Client: What surface of the target does the binder cover?

Consultant: A mostly helical patch on inosine-5'-monophosphate dehydrogenase from Bacillota, with exposed leucines bordered by charged and polar side chains. Every structure and outcome here is computed, and none is measured.

Client: These are the sequences, with the minibinder at 71 residues.

Target: MNVERYCVSEKYTIKEVLEQFESYNNRVAIVTSSSNKVIGVVSQGDILRALSAGIGLYTPVNQVIRSSFLHLYKRDLAKAYPIFKKTLISLLPVINEDNELIDFITIGDIYEYLENGGK

Starting binder: QEFEFFESLISRLKRVLESGDFTDFDFSEADNGQFILLILELREEFGEESEDFERRFNEFLRLLAEFFENQ

The two are predicted to dock like this:
Amino acid sequence: MNVERYCVSEKYTIKEVLEQFESYNNRVAIVTSSSNKVIGVVSQGDILRALSAGIGLYTPVNQVIRSSFLHLYKRDLAKAYPIFKKTLISLLPVINEDNELIDFITIGDIYEYLENGGK
Amino acid sequence: QEFEFFESLISRLKRVLESGDFTDFDFSEADNGQFILLILELREEFGEESEDFERRFNEFLRLLAEFFENQ
């Protein structure tokens, strides 16, 4: 699981999230607490909208995430594929009943799933 | 070469911000994480110039966010 590429701490500033996006050529991240709980998903678009509305560059990212996010309870690519196909997401957290991050599914994982005949 | 591209892009953005006319600005060229970080740092230097400049800069960020969502 490549958490350094796809995860940011809730305490990251918006600037730090943008820096990580640049470093990994990403536009989306899972936002986690110190106890590994997923509190949301944030995109570069979400950040730019917040900045355009006057929110400061050094504001913690947890102030700009949405209150809900799409997720699964197990790594199930057959369930994930319709979600990616129907929605505009590019990153889908997999969490347990305590909202702890146990995995995640990327658009790259969907491409591999399709290349392997849906398996 | 990347530095020269960013200098040209910054100059064009500055001209658009001064005029307030974004009609011909190519947002696909601003779709670059290094450029976005650079202009946000430069915004801190330009914040003393005017309220009109900040308003136009916020409009630019809003349009850029819309561009990302329409890709």

How do they meet?

Consultant: The binder's second and third helices cover the target's Leu18, Leu48, Leu51 and Leu57. Around them, the target's Lys15, Arg27 and Arg49 form salt bridges. Substitutions always refer to the binder, and each design is built on and compared with the best so far, the incumbent.

Client: What happens with D31Y and A65I?

Consultant: Predicted affinity is much lower. In the incumbent, the binder's loop residue Asp31 pairs with the target's Arg27, and its Ala65 rests on the target's Leu48. Tyrosine removes the charge and isoleucine may crowd the helix, but no reliable pose emerges to show which matters.

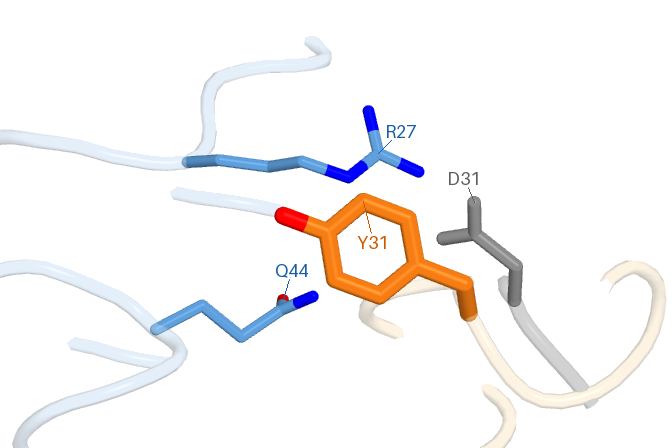
D31Y near the target's Arg27 and Gln44, with the old side chain gray, the new one orange and target residues blue. Here and below, any dashes link polar atoms that lie close in one sampled model; the discussion ignores those that don't recur across predictions.

Client: And L40V with E69V?

Consultant: The modelled interface deteriorates, and the binder's placement becomes uncertain. Its Leu40 normally meets the target's Leu51 and Leu57, which shorter valine may struggle to reach. Valine at 69 also cannot keep the salt bridge to the target's Arg49.

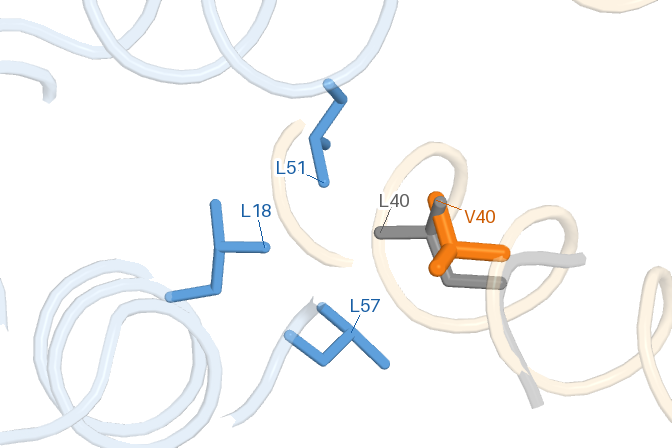
L40V with the target's Leu18, Leu51 and Leu57.

Client: What about R62F and E69L?

Consultant: Predicted affinity is essentially unchanged. The binder's Phe62 only grazes the target's Ser52, as arginine does. Its Leu69 makes no lasting contact, and its Phe68 leaves the target's Arg27. Losing the bridge to the target's Arg49 may be offset by removing a negative charge near the target's Asp46. The starting design stays.

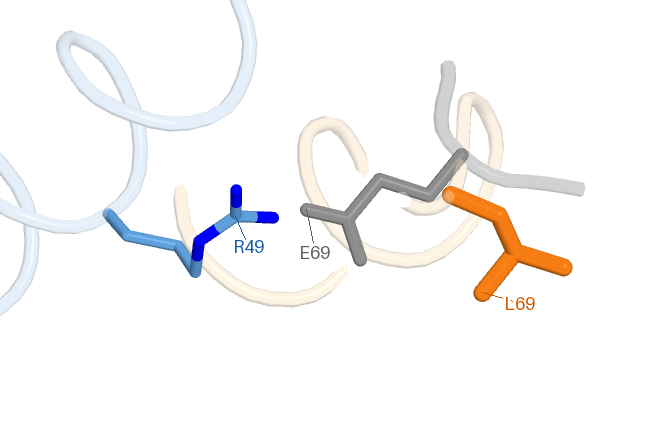
E69L beside the target's Arg49.

Client: Suppose R62F comes with L61F instead?

Consultant: That pair is predicted to weaken binding, with no dependable pose. The binder's Leu61, on the third helix, lies against the target's Leu51 and Ser52. Since Phe62 appears tolerated in the previous design, I suspect the ring at 61 fits poorly.

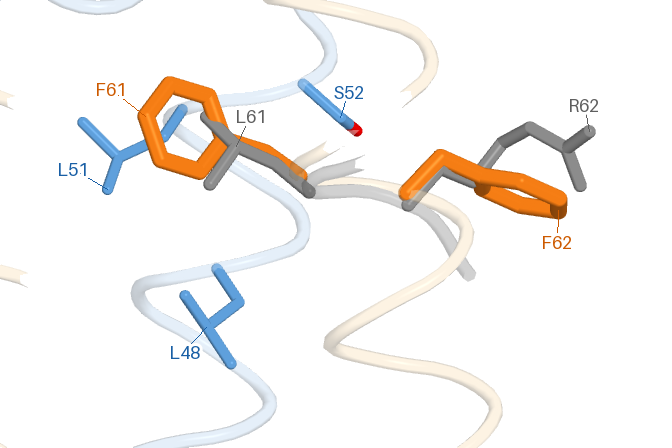
L61F and R62F near the target's Leu48, Leu51 and Ser52.

Client: How do E41D and L61I fare?

Consultant: The modelled interface deteriorates sharply, and the docking is unresolved. The binder's Glu41 reaches the target's Lys15, and aspartate may fall short. Isoleucine branches nearer the backbone than leucine, which could spoil the fit at 61. Both preserve the chemistry while changing the shape.

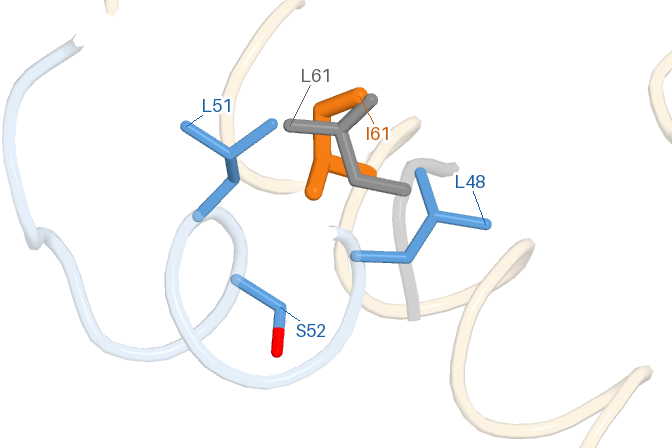
L61I with the target's Leu48, Leu51 and Ser52.

Client: What of L37N with A65I?

Consultant: They are predicted to diminish binding, and no pose is trustworthy. The binder's Leu37, on the second helix, covers the target's Leu18, Glu19 and Glu22, and polar asparagine probably makes a poorer cover. Isoleucine again replaces the small Ala65, so either could be responsible.

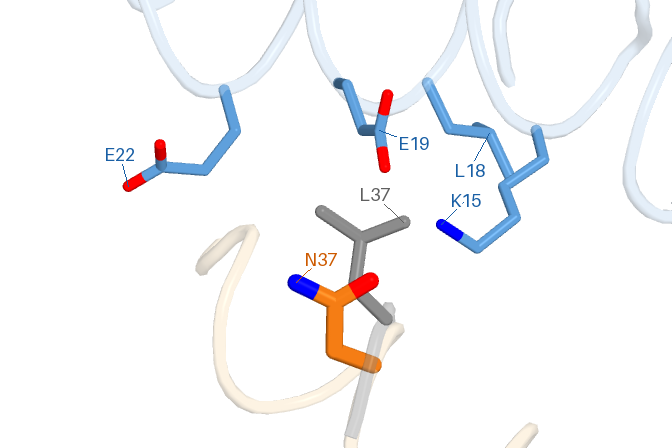
L37N, laid onto the earlier design's pose, with the target's Lys15, Leu18, Glu19 and Glu22.

Client: And R55E with N58R?

Consultant: Predicted affinity is lower. The binder's Arg55 has no persistent target contact, whereas its Asn58 sits against the target's Ser52. A long arginine might be awkward there, but without a settled pose the cause stays open.

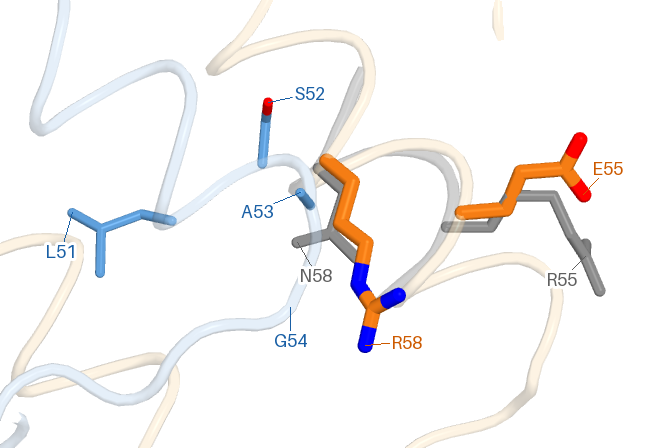
N58R and R55E near the target's Leu51, Ser52, Ala53 and Gly54.

Client: What do Q34R and R62K do?

Consultant: The modelled interface improves. The binder's Arg34 still leans on the target's Glu22, though glutamine's hydrogen bond is gone, and its Lys62 merely brushes the target's Ser52. A positive charge near glutamate may help, but no salt bridge appears, so the contacts don't explain the gain. This design becomes the incumbent.

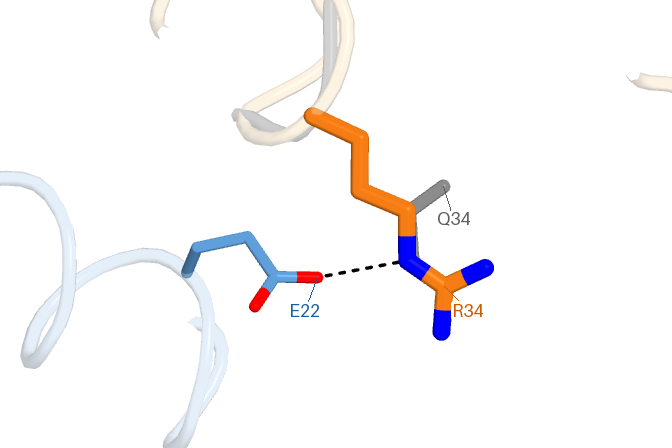
Q34R beside the target's Glu22.

Client: What follows from L61A and E69Q?

Consultant: They are predicted to weaken binding severely, leaving no credible pose. Alanine removes most of the side chain that covers the target's Leu51 and Ser52, and glutamine gives up the charge that pairs with its Arg49. As the earlier Leu69 appears tolerated, position 61 is the likelier cause.

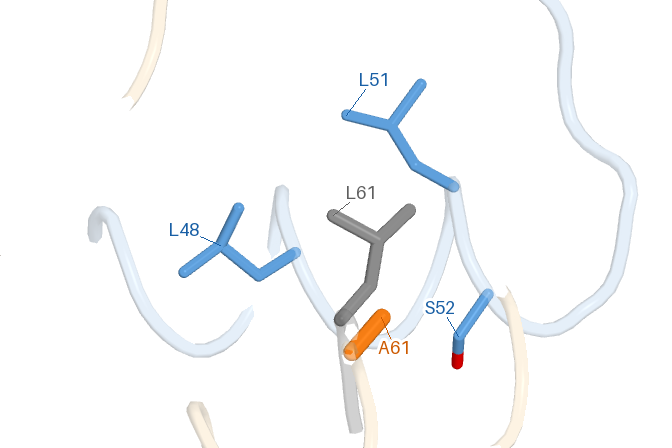
L61A, laid onto the earlier design's pose, with the target's Leu48, Leu51 and Ser52.

Client: How about R34Q with L37Y?

Consultant: Predicted affinity drops. The binder shifts, and neither new residue holds a contact. Its Asn32 picks up the target's Arg27 and Gln44, and its Ile36 the target's Leu18. However, the salt bridges to the target's Arg27 and Lys15 go, as does packing between the binder's Leu40 and the target's Leu51. Tyrosine may be too bulky, though undoing Arg34 could also contribute.

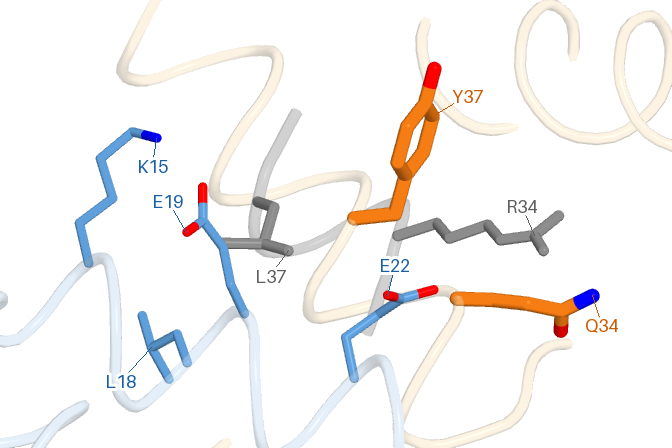
L37Y and R34Q with the target's Lys15, Leu18, Glu19 and Glu22.

Client: And I36E with E69Q?

Consultant: The modelled interface deteriorates greatly, and the binder finds no definite position. Its Ile36 lies just at the edge of the target's Gln44 and Leu48, so glutamate may bring a charge into greasy surroundings. The charge facing the target's Arg49 is removed too.

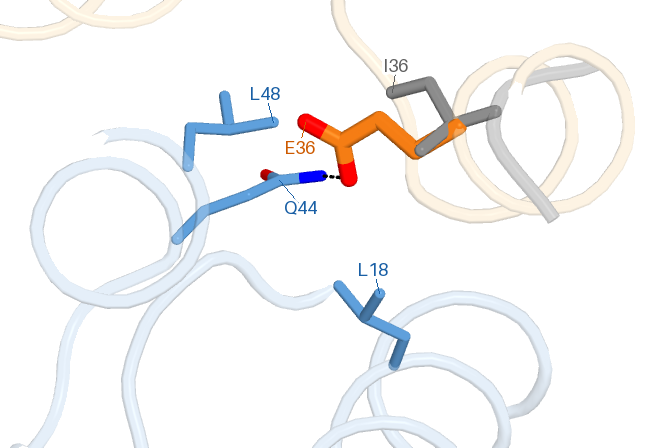
I36E near the target's Leu18, Gln44 and Leu48.

Client: What about L37M and L61R?

Consultant: Predicted affinity is far lower, with no convincing pose. Methionine keeps position 37 hydrophobic, while arginine puts a charge where the binder meets the target's Leu51. Arginine seems the harsher substitution, but that is inference.

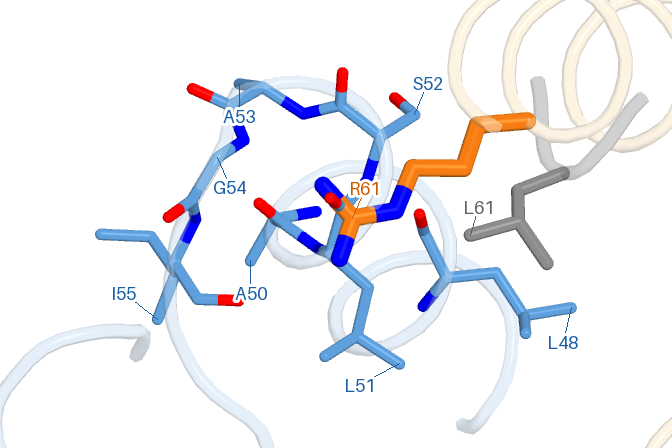
L61R, laid onto the earlier design's pose, with the target's Leu48 and Ala50 through Ile55.

Client: How does L40I do with F68W?

Consultant: The pair is predicted to diminish binding greatly, and the arrangement is uncertain. Isoleucine reshapes the side chain facing the target's Leu51 and Leu57. The binder's Phe68 rests on the target's Gln44 and Leu48, where tryptophan may lack room.

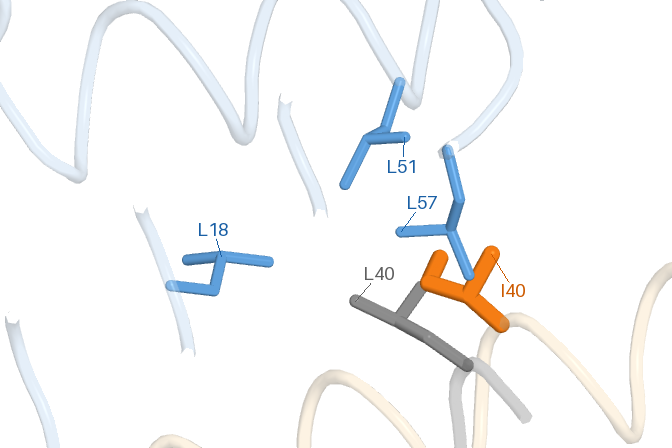
L40I with the target's Leu18, Leu51 and Leu57.

Client: And S11A with K62A?

Consultant: Predicted affinity is lower. The binder's position 11, on the first helix, stays clear of the target, and Ala62 skims the target's Ser52 as lysine does. The binder's Glu44 loses touch with the target's Leu57, but contacts at the substituted positions offer no explanation.

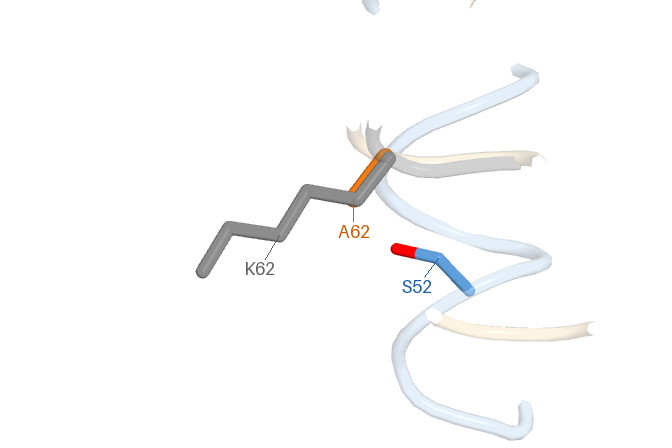
K62A beside the target's Ser52.

Client: What happens with F68D and E69D?

Consultant: They are predicted to boost binding substantially. Where phenylalanine only packs, the binder's Asp68 forms a salt bridge with the target's Arg27, and both packs against and hydrogen-bonds to its Gln44 and Gly45, the latter through the backbone. Asp69 keeps the bridge to the target's Arg49.

The binder's Asp31, Ile36 and Ala65 also gain contacts with the target's Gln44, Leu48 and Arg49 respectively, while its Glu44 leaves the target's Leu57. A small acid plausibly suits this polar rim better than a ring, though neither substitution is seen alone. Both carry forward in the new incumbent.

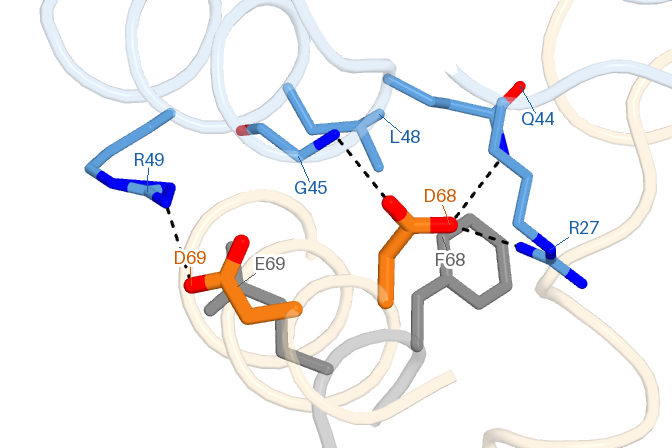
F68D and E69D with the target's Arg27, Gln44, Gly45, Leu48 and Arg49.

Client: And G33P with L40I?

Consultant: This design is predicted to strengthen binding, and it becomes the incumbent. The binder's Gly33 scarcely reaches the target, but Pro33 nestles against the target's Leu18, Phe21, Glu22 and Gln44. Proline may both fill a hollow and stiffen the start of the helix. Ile40 retains leucine's partners, which suggests tryptophan is the problem in the earlier pairing, although the background differs.

The binder's Leu37 trades the target's Glu22 for its Lys15 and Leu57, and the binder's Lys62 settles on the target's Ser52. The binder's Asp31 loses its bridge to the target's Arg27, and its Asp68 the hydrogen bond to the target's Gln44.

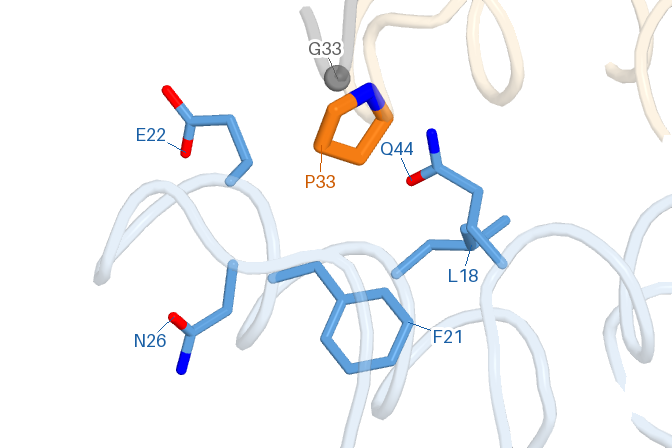
G33P with the target's Leu18, Phe21, Glu22, Asn26 and Gln44.

Client: Which design is best overall?

Consultant: That last one, carrying G33P, Q34R, L40I, R62K, F68D and E69D. Its predicted affinity is far higher than the starting design's, and its interface is modelled with confidence.

Final binder: QEFEFFESLISRLKRVLESGDFTDFDFSEADNPRFILLIIELREEFGEESEDFERRFNEFLKLLAEFDDNQ

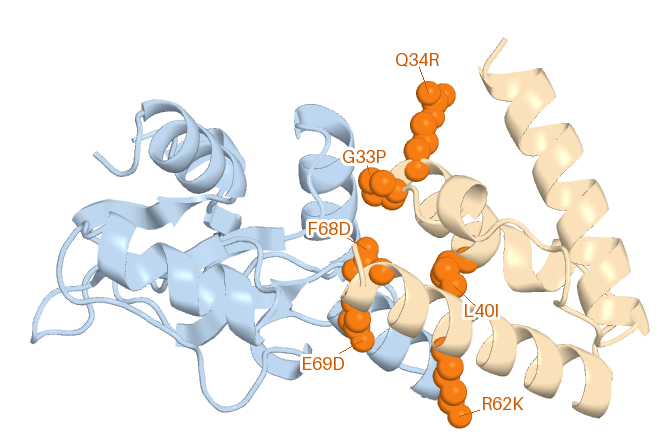
The final complex, with the target pale blue, the binder pale orange and side chains that differ from the start as orange spheres.

Client: So what does this target want from a binder?

Consultant: The predictions favor an aliphatic center: the binder's Ile36, Leu37, Ile40, Leu61 and Leu64 over the target's exposed leucines, with compact Pro33 by the target's Phe21 and small Ala65 against its Leu48. Around that, they favor acids at binder positions 41, 68 and 69, facing the target's Lys15, Arg27 and Arg49, although the last bridge looks dispensable. Arginine at 34 and lysine at 62 accompany a gain, for unclear reasons.

They disfavor replacing the binder's Leu37 or Leu61, putting charge in the center, shortening 40 or 41, and adding bulk at 65 or 68. Because the substitutions come in pairs, each single-position preference remains an inference.